# A nanobody against Albugo coatomer subunit zeta

The starting design is a 113-residue nanobody (VHH) modelled against coatomer subunit zeta from Albugo, possibly just one domain of that protein. All structures and effects on binding here are computed, so they are informed guesses and not measurements.

Target sequence: MLQCVFVHSERYGALLTRYFDISIPLHARKQLEAVVERWWKRKRQEIDGSDKVMMCNQSYVLIRFLGELRVTLVGTGEYDEFVLHDVMGVLSAFLTTQLKKLTESAFLENYAAVVISLDEIIQCSHWESTELVPSSTRT

Starting design: QVQLQESGGGLVQAGGSLRLSCAASGNISVLDLMGWYRQAPGKEREFVAAIFANGGTEYADSVKGRFTISRDNAKNTVYLQMNSLKPEDTAVYYCASIALGYWGQGTQVTVSS

This is the structural model for those sequences.
Amino acid sequence: MLQCVFVHSERYGALLTRYFDISIPLHARKQLEAVVERWWKRKRQEIDGSDKVMMCNQSYVLIRFLGELRVTLVGTGEYDEFVLHDVMGVLSAFLTTQLKKLTESAFLENYAAVVISLDEIIQCSHWESTELVPSSTRT
Amino acid sequence: QVQLQESGGGLVQAGGSLRLSCAASGNISVLDLMGWYRQAPGKEREFVAAIFANGGTEYADSVKGRFTISRDNAKNTVYLQMNSLKPEDTAVYYCASIALGYWGQGTQVTVSS
């Protein structure tokens, strides 16, 4: 299951922490967020543009930097590092299209469109290895 | 289930002031990234102000110096102080938990000339 998506910026910290597994209690969500942030602080010295992968309590965590935005995917079970990489590919293409510039201000200005389309991408992420196509017909 | 409730809207003359409130409930914390958006008739919803987890703030250029976002953790409430109001500020104002991706129901602000 894809558990959550985080969007952070270096300047402001957390911009979005969207949980799809609503069964996760608030305390566990905050613990996960803190663990991921602590791990990233240790790893950001290795800035080479590559995806960063870790394991946290049987969850796979994938981090990719997209312009000013740091995007984190967390998945369990079938959502291993390879599936998360495919989801990240779809998500990064979507964000590039919707925001036009991968900046903090573009994220804030386009927030409504981002949230709506993110839910659609994730709802379709139960696909059988087919690429997600965001619905552009929703207004 | 409503998790964000705006209040404090109304009719005000140009140059006047209003204070909007947004009470959060459930699993929403106002210490996370919160914001205000607005939608005028026939227009898209636009960014107004945000307050970040670190206490930093951002404002749309059209409201800088006139509007102030703040929060009260004890009341789990976000505020938008709107001063020097203009007719162009007339809109429905929405509170948002930007961090969690939720909207409030909105509150009408009408500024008469």

Residues are numbered sequentially along each chain, not by an antibody scheme. The binder's framework residues Tyr37, Phe47 and Trp103 lie against a helical part of the target around Leu108 and Tyr111. Binder Ala50 and Phe52 in CDR2 and Ile98 in CDR3 also meet Leu108. Nearby, binder Leu33 in CDR1 rests on target Leu15, part of a strand to which binder Ala99 hydrogen-bonds at Thr17.

Each variant carries one replacement and is compared with the current lead, initially the starting design.

## CDR3 between helix and strand

Q: How does p.Ile98Asp change predicted affinity for the target?

A: It probably lowers it. Binder Ile98 lies against target Leu108 and Tyr111. Aspartate gives up that packing, meets Leu16 and hydrogen-bonds to Thr17, while binder Ala99, Gly101 and Trp103 each lose an interaction. The new polar bonds apparently cannot repay the cost of putting a charge on a hydrophobic surface. The starting design remains the lead.

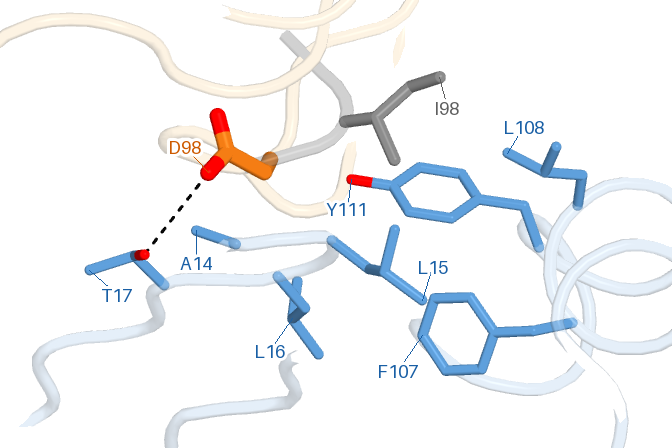
The p.Ile98Asp site near target Leu15 to Thr17, Leu108 and Tyr111, with the old side chain gray, the new one orange and target residues blue. Dashes in these pictures mark polar contacts in a single prediction; the text follows the consensus of the predictions, so the two can differ.

## CDR2 and CDR1 near target Leu108, Leu15 and Lys30

Q: Is p.Ala50Ser a gain or a loss for binding?

A: Seemingly a loss, by prediction, and it is dropped. The methyl group of binder Ala50 touches target Leu108. With serine, the binder cannot be placed reliably, so its contacts are unknown. A hydroxyl may be poorly accommodated against leucine, which offers it no side-chain partner.

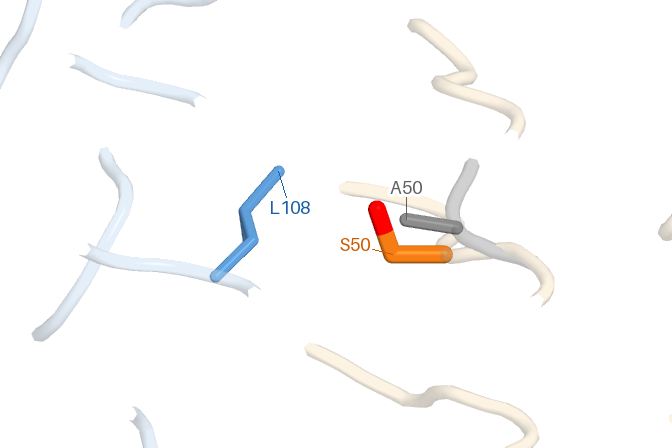
The p.Ala50Ser site beside target Leu108.

Q: Is the p.Ala50Thr variant a better binder than the current lead?

A: No, it is predicted to be much poorer and is discarded. Again the alanine's contact with target Leu108 gives way to an uncertain binding position. Threonine adds a branch as well as a hydroxyl, so the two results suggest that this spot needs something small and nonpolar.

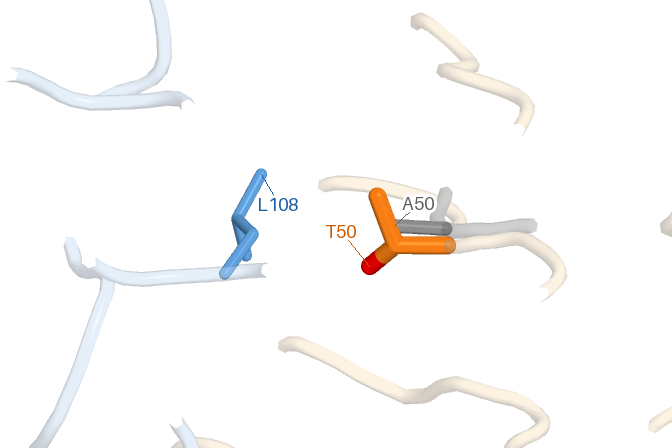
The p.Ala50Thr site beside target Leu108.

Q: Would p.Leu33Tyr count as an affinity-maturing change?

A: No, it is expected to erode affinity severely. Binder Leu33 sits against target Leu15, whereas the tyrosine variant has no dependable modelled arrangement. A long, rigid ring may not fit the space that leucine fills. Leu33 stays.

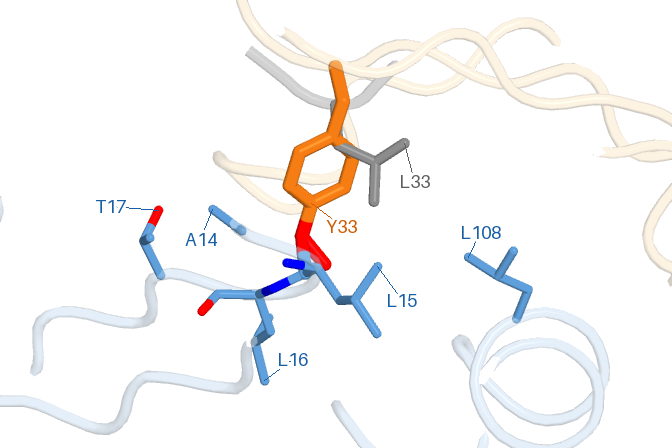
The p.Leu33Tyr site with target Ala14 to Thr17 and Leu108.

Q: What does p.Asp32Gln do to predicted affinity?

A: It probably leaves it unchanged. Binder Asp32 in CDR1 only grazes target Lys30, and glutamine finds no consistent partner. Binder Ile98 also loses its backbone hydrogen bond to Tyr111. The aspartate's charge seems to contribute little, and the lead stays as it is.

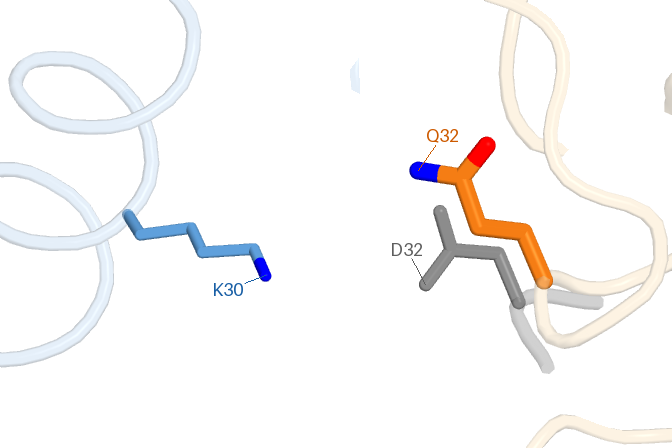
The p.Asp32Gln site near target Lys30.

## CDR3 near target Thr17 and Tyr111

Q: Does binding gain or lose from p.Ala99Thr?

A: It is predicted to gain. Binder Ala99 holds target Thr17 through backbone hydrogen bonding. Threonine keeps the bond between the two backbones, drops the one to Thr17's side chain, and adds packing against Leu16 and Thr17. Branched residues like threonine favor extended backbones, which plausibly suits a position alongside a strand. This variant becomes the current lead.

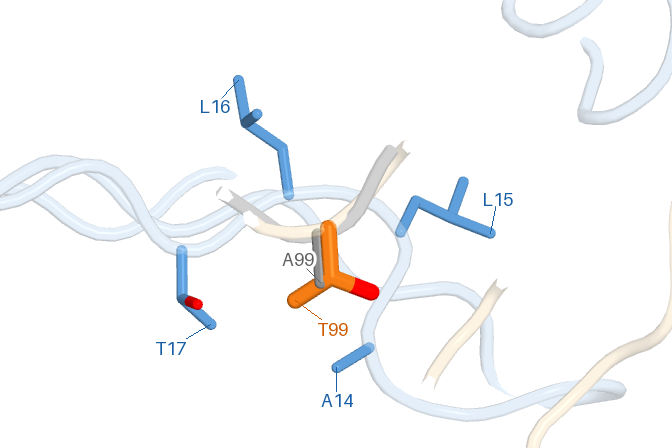
The p.Ala99Thr site beside target Ala14 to Thr17.

Q: Does the p.Ser97Asn variant bind better than the current lead?

A: Yes, it is the better binder by prediction. The backbone of binder Ser97 hydrogen-bonds to target Tyr111, while asparagine only brushes that residue, and binder Ile98 loses its contact with Leu108. These contacts do not explain the gain. Asn97 is carried forward alongside Thr99.

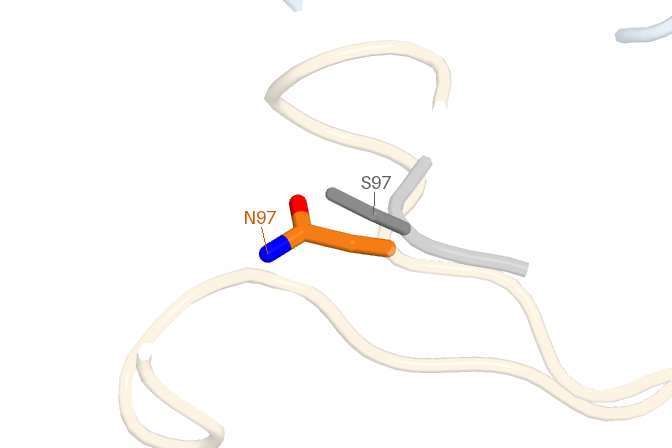
The p.Ser97Asn site, with no target residue close enough to be drawn.

## CDR2 and the target's Tyr12 loop

Q: Would p.Phe52Arg mature affinity?

A: No, predicted affinity falls sharply. Binder Phe52 lies against target Tyr12 and Leu15. Arginine keeps Tyr12 and forms a salt bridge with Glu104, but leaves Leu15. Binder Asn54 loses its hydrogen bond to the Arg11 backbone, although Asn97 and Ile98 recover contacts with Tyr111 and Leu108. The salt bridge seems a poor trade for a ring covering hydrophobic surface, and Phe52 stays.

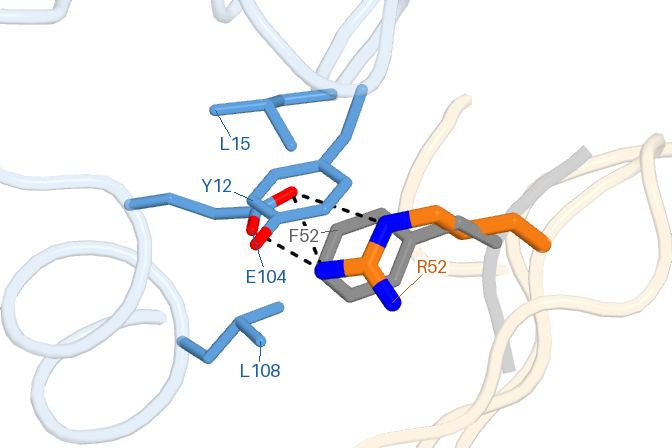
The p.Phe52Arg site with target Tyr12, Leu15, Glu104 and Leu108.

Q: How does p.Gly56Thr affect affinity?

A: It is expected to make little difference. Binder Gly56 makes only glancing contact with target Tyr12. Threonine settles against that ring, but binder Asn54 loses its bond to the Arg11 backbone. The two effects may cancel, and the replacement is not kept.

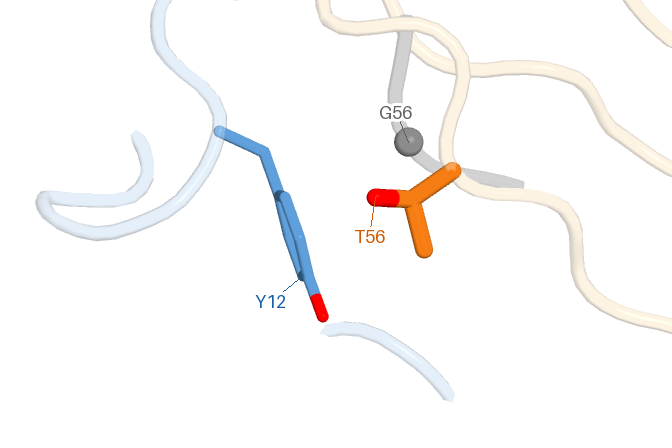
The p.Gly56Thr site beside target Tyr12.

## CDR1 near target Leu26 and Leu15

Q: Is p.Asn27Ser a gain or a loss?

A: Seemingly neither, as predicted binding is about the same. Binder Asn27 leans on target Leu26, in a helix. The shorter serine makes no lasting contact, and binder Thr99 loses its packing against Thr17. The Leu26 contact appears dispensable, and the lead is unchanged.

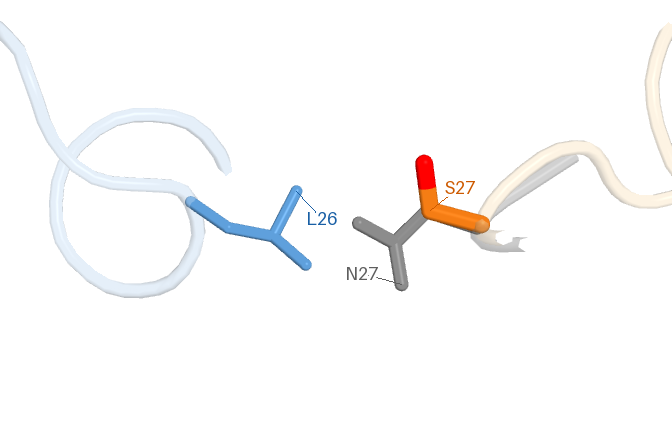
The p.Asn27Ser site near target Leu26.

Q: Is the p.Leu33Phe variant a stronger binder than the current lead?

A: No, it is predicted to be far weaker and is set aside. Phenylalanine keeps binder Leu33's contact with target Leu15 and also reaches Leu108, but binder Ala50 loses its own contact there. The ring may crowd its neighbor out. Since tyrosine also fares badly, aromatic bulk is a likelier problem than tyrosine's hydroxyl.

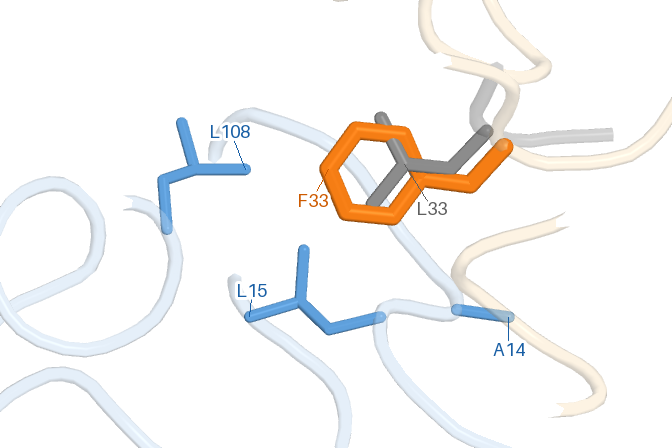
The p.Leu33Phe site with target Ala14, Leu15 and Leu108.

## CDR3 along the target's strand

Q: Would p.Leu100Tyr be considered affinity-maturing?

A: Yes, it is predicted to mature affinity. Binder Leu100 scarcely meets target Thr17. Tyrosine rests on Thr17 and hydrogen-bonds to Lys30 and Glu33 in the nearby helix, as a hydroxyl that both donates and accepts can do. This seems to outweigh the loss of binder Thr99's packing against Thr17 and Gly101's bond to Tyr111. Tyr100 joins Asn97 and Thr99 in the current lead.

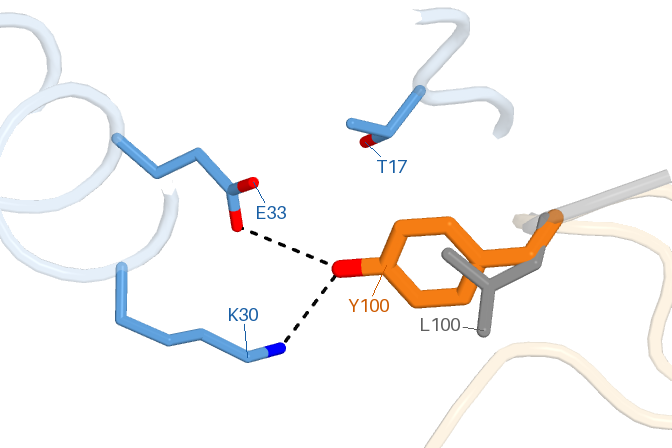
The p.Leu100Tyr site with target Thr17, Lys30 and Glu33.

Q: How does p.Thr99Pro change predicted affinity?

A: It probably lowers it. Proline keeps binder Thr99's backbone bond to target Thr17 but touches Ala14 instead of Leu16. Binder Phe52 shifts from Leu15 to Leu108 and Ile98 loses Phe107, while Asn27 and Gly101 regain contacts. As with the comparison between alanine and threonine, reaching Leu16 seems to matter, and proline's rigid ring may also disturb the loop. Thr99 stays.

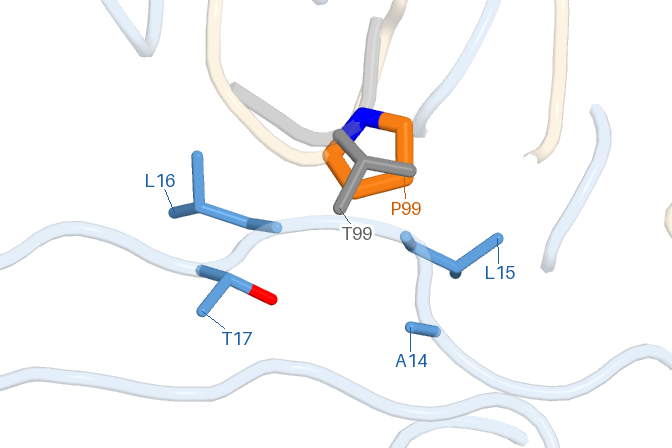
The p.Thr99Pro site beside target Ala14 to Thr17.

## CDR2 and CDR1 at the rim

Q: Does p.Ala53Val help or hurt binding?

A: The prediction is a wash. Binder Ala53 sits just within reach of target Tyr12. Valine instead nestles against Ala14, and binder Phe52 picks up Leu108. There seems to be room for a larger side chain but little reward, so it is not adopted.

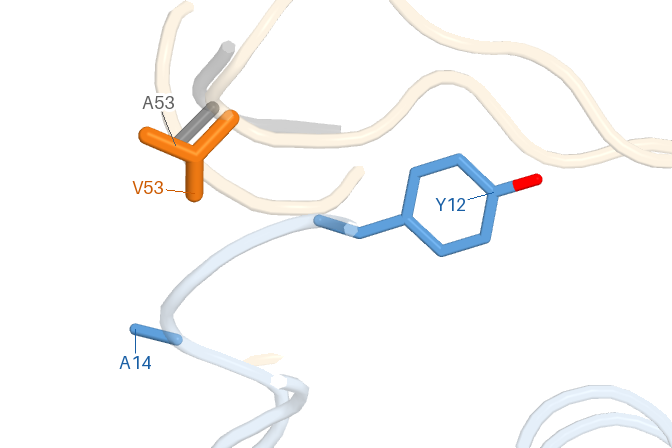
The p.Ala53Val site near target Tyr12 and Ala14.

Q: Does the p.Asn54Ser variant outdo the current lead?

A: No, it is expected to bind less well. Binder Asn54 hydrogen-bonds to the backbone of target Arg11 and lies against Tyr12. Serine, probably too short, only skims both. Binder Ile98 and Thr99 also lose their contacts with Phe107 and Leu16, so the cost may not be purely local. Asn54 is retained.

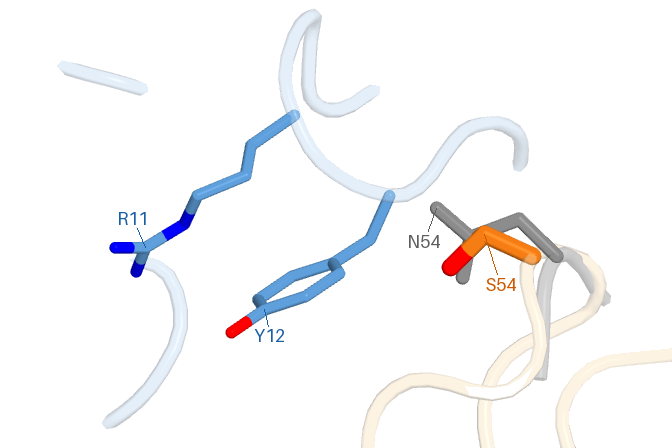
The p.Asn54Ser site beside target Arg11 and Tyr12.

Q: Is p.Asn27Tyr an affinity-maturing replacement?

A: No, predicted affinity stays flat. In the current lead, binder Asn27 has only slight contact with target Leu26. Tyrosine lies against it, and binder Gly101 regains its bond to Tyr111. With serine also neutral, this position seems to matter little, and the lead is unchanged.

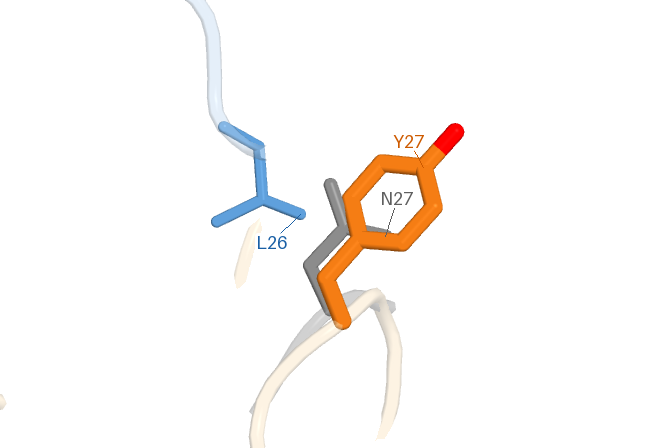
The p.Asn27Tyr site near target Leu26.

## What this target wants from a binder

The best design carries p.Ser97Asn, p.Ala99Thr and p.Leu100Tyr, all in CDR3. It is predicted to bind far better than the starting design, and its interface is modelled with confidence.

Final design: QVQLQESGGGLVQAGGSLRLSCAASGNISVLDLMGWYRQAPGKEREFVAAIFANGGTEYADSVKGRFTISRDNAKNTVYLQMNSLKPEDTAVYYCANITYGYWGQGTQVTVSS

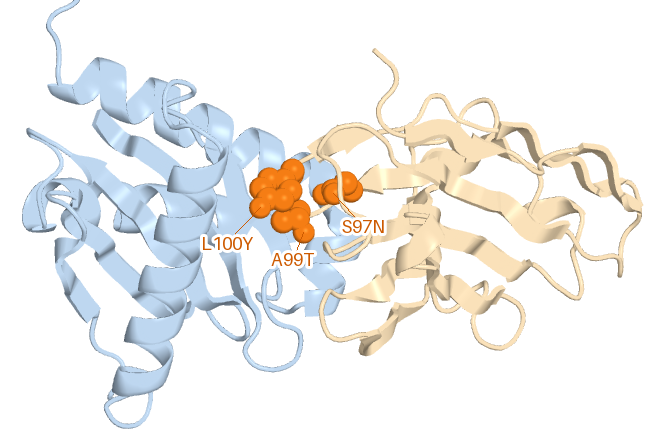
The whole final complex, with the target pale blue, the binder pale orange and the side chains that differ from the start as orange spheres.

The predictions favor a closely fitted hydrophobic center over target Leu15, Phe107, Leu108 and Tyr111. On the binder, that means leucine at 33, a small nonpolar residue at 50, an aromatic ring at 52 and a hydrophobic side chain at 98. Binder Tyr37, Phe47 and Trp103 also meet the target's helix, and Glu58 forms a salt bridge with Arg11, but none of these is tested by replacement.

Around that center, the predictions favor binder Thr99 along the target's strand, Tyr100 reaching target Lys30 and Glu33, and Asn54 against the Arg11 and Tyr12 loop. Asparagine is also preferred at 97, for reasons the contacts leave unclear. The replacements tried at binder positions 27, 32, 53 and 56 make little difference.

The predictions argue against aromatic rings at 33, hydroxyl-bearing residues at 50, proline at 99 and a shorter side chain at 54. They also disfavor trading hydrophobic packing at 52 or 98 for a charge, even when that charge finds a polar partner.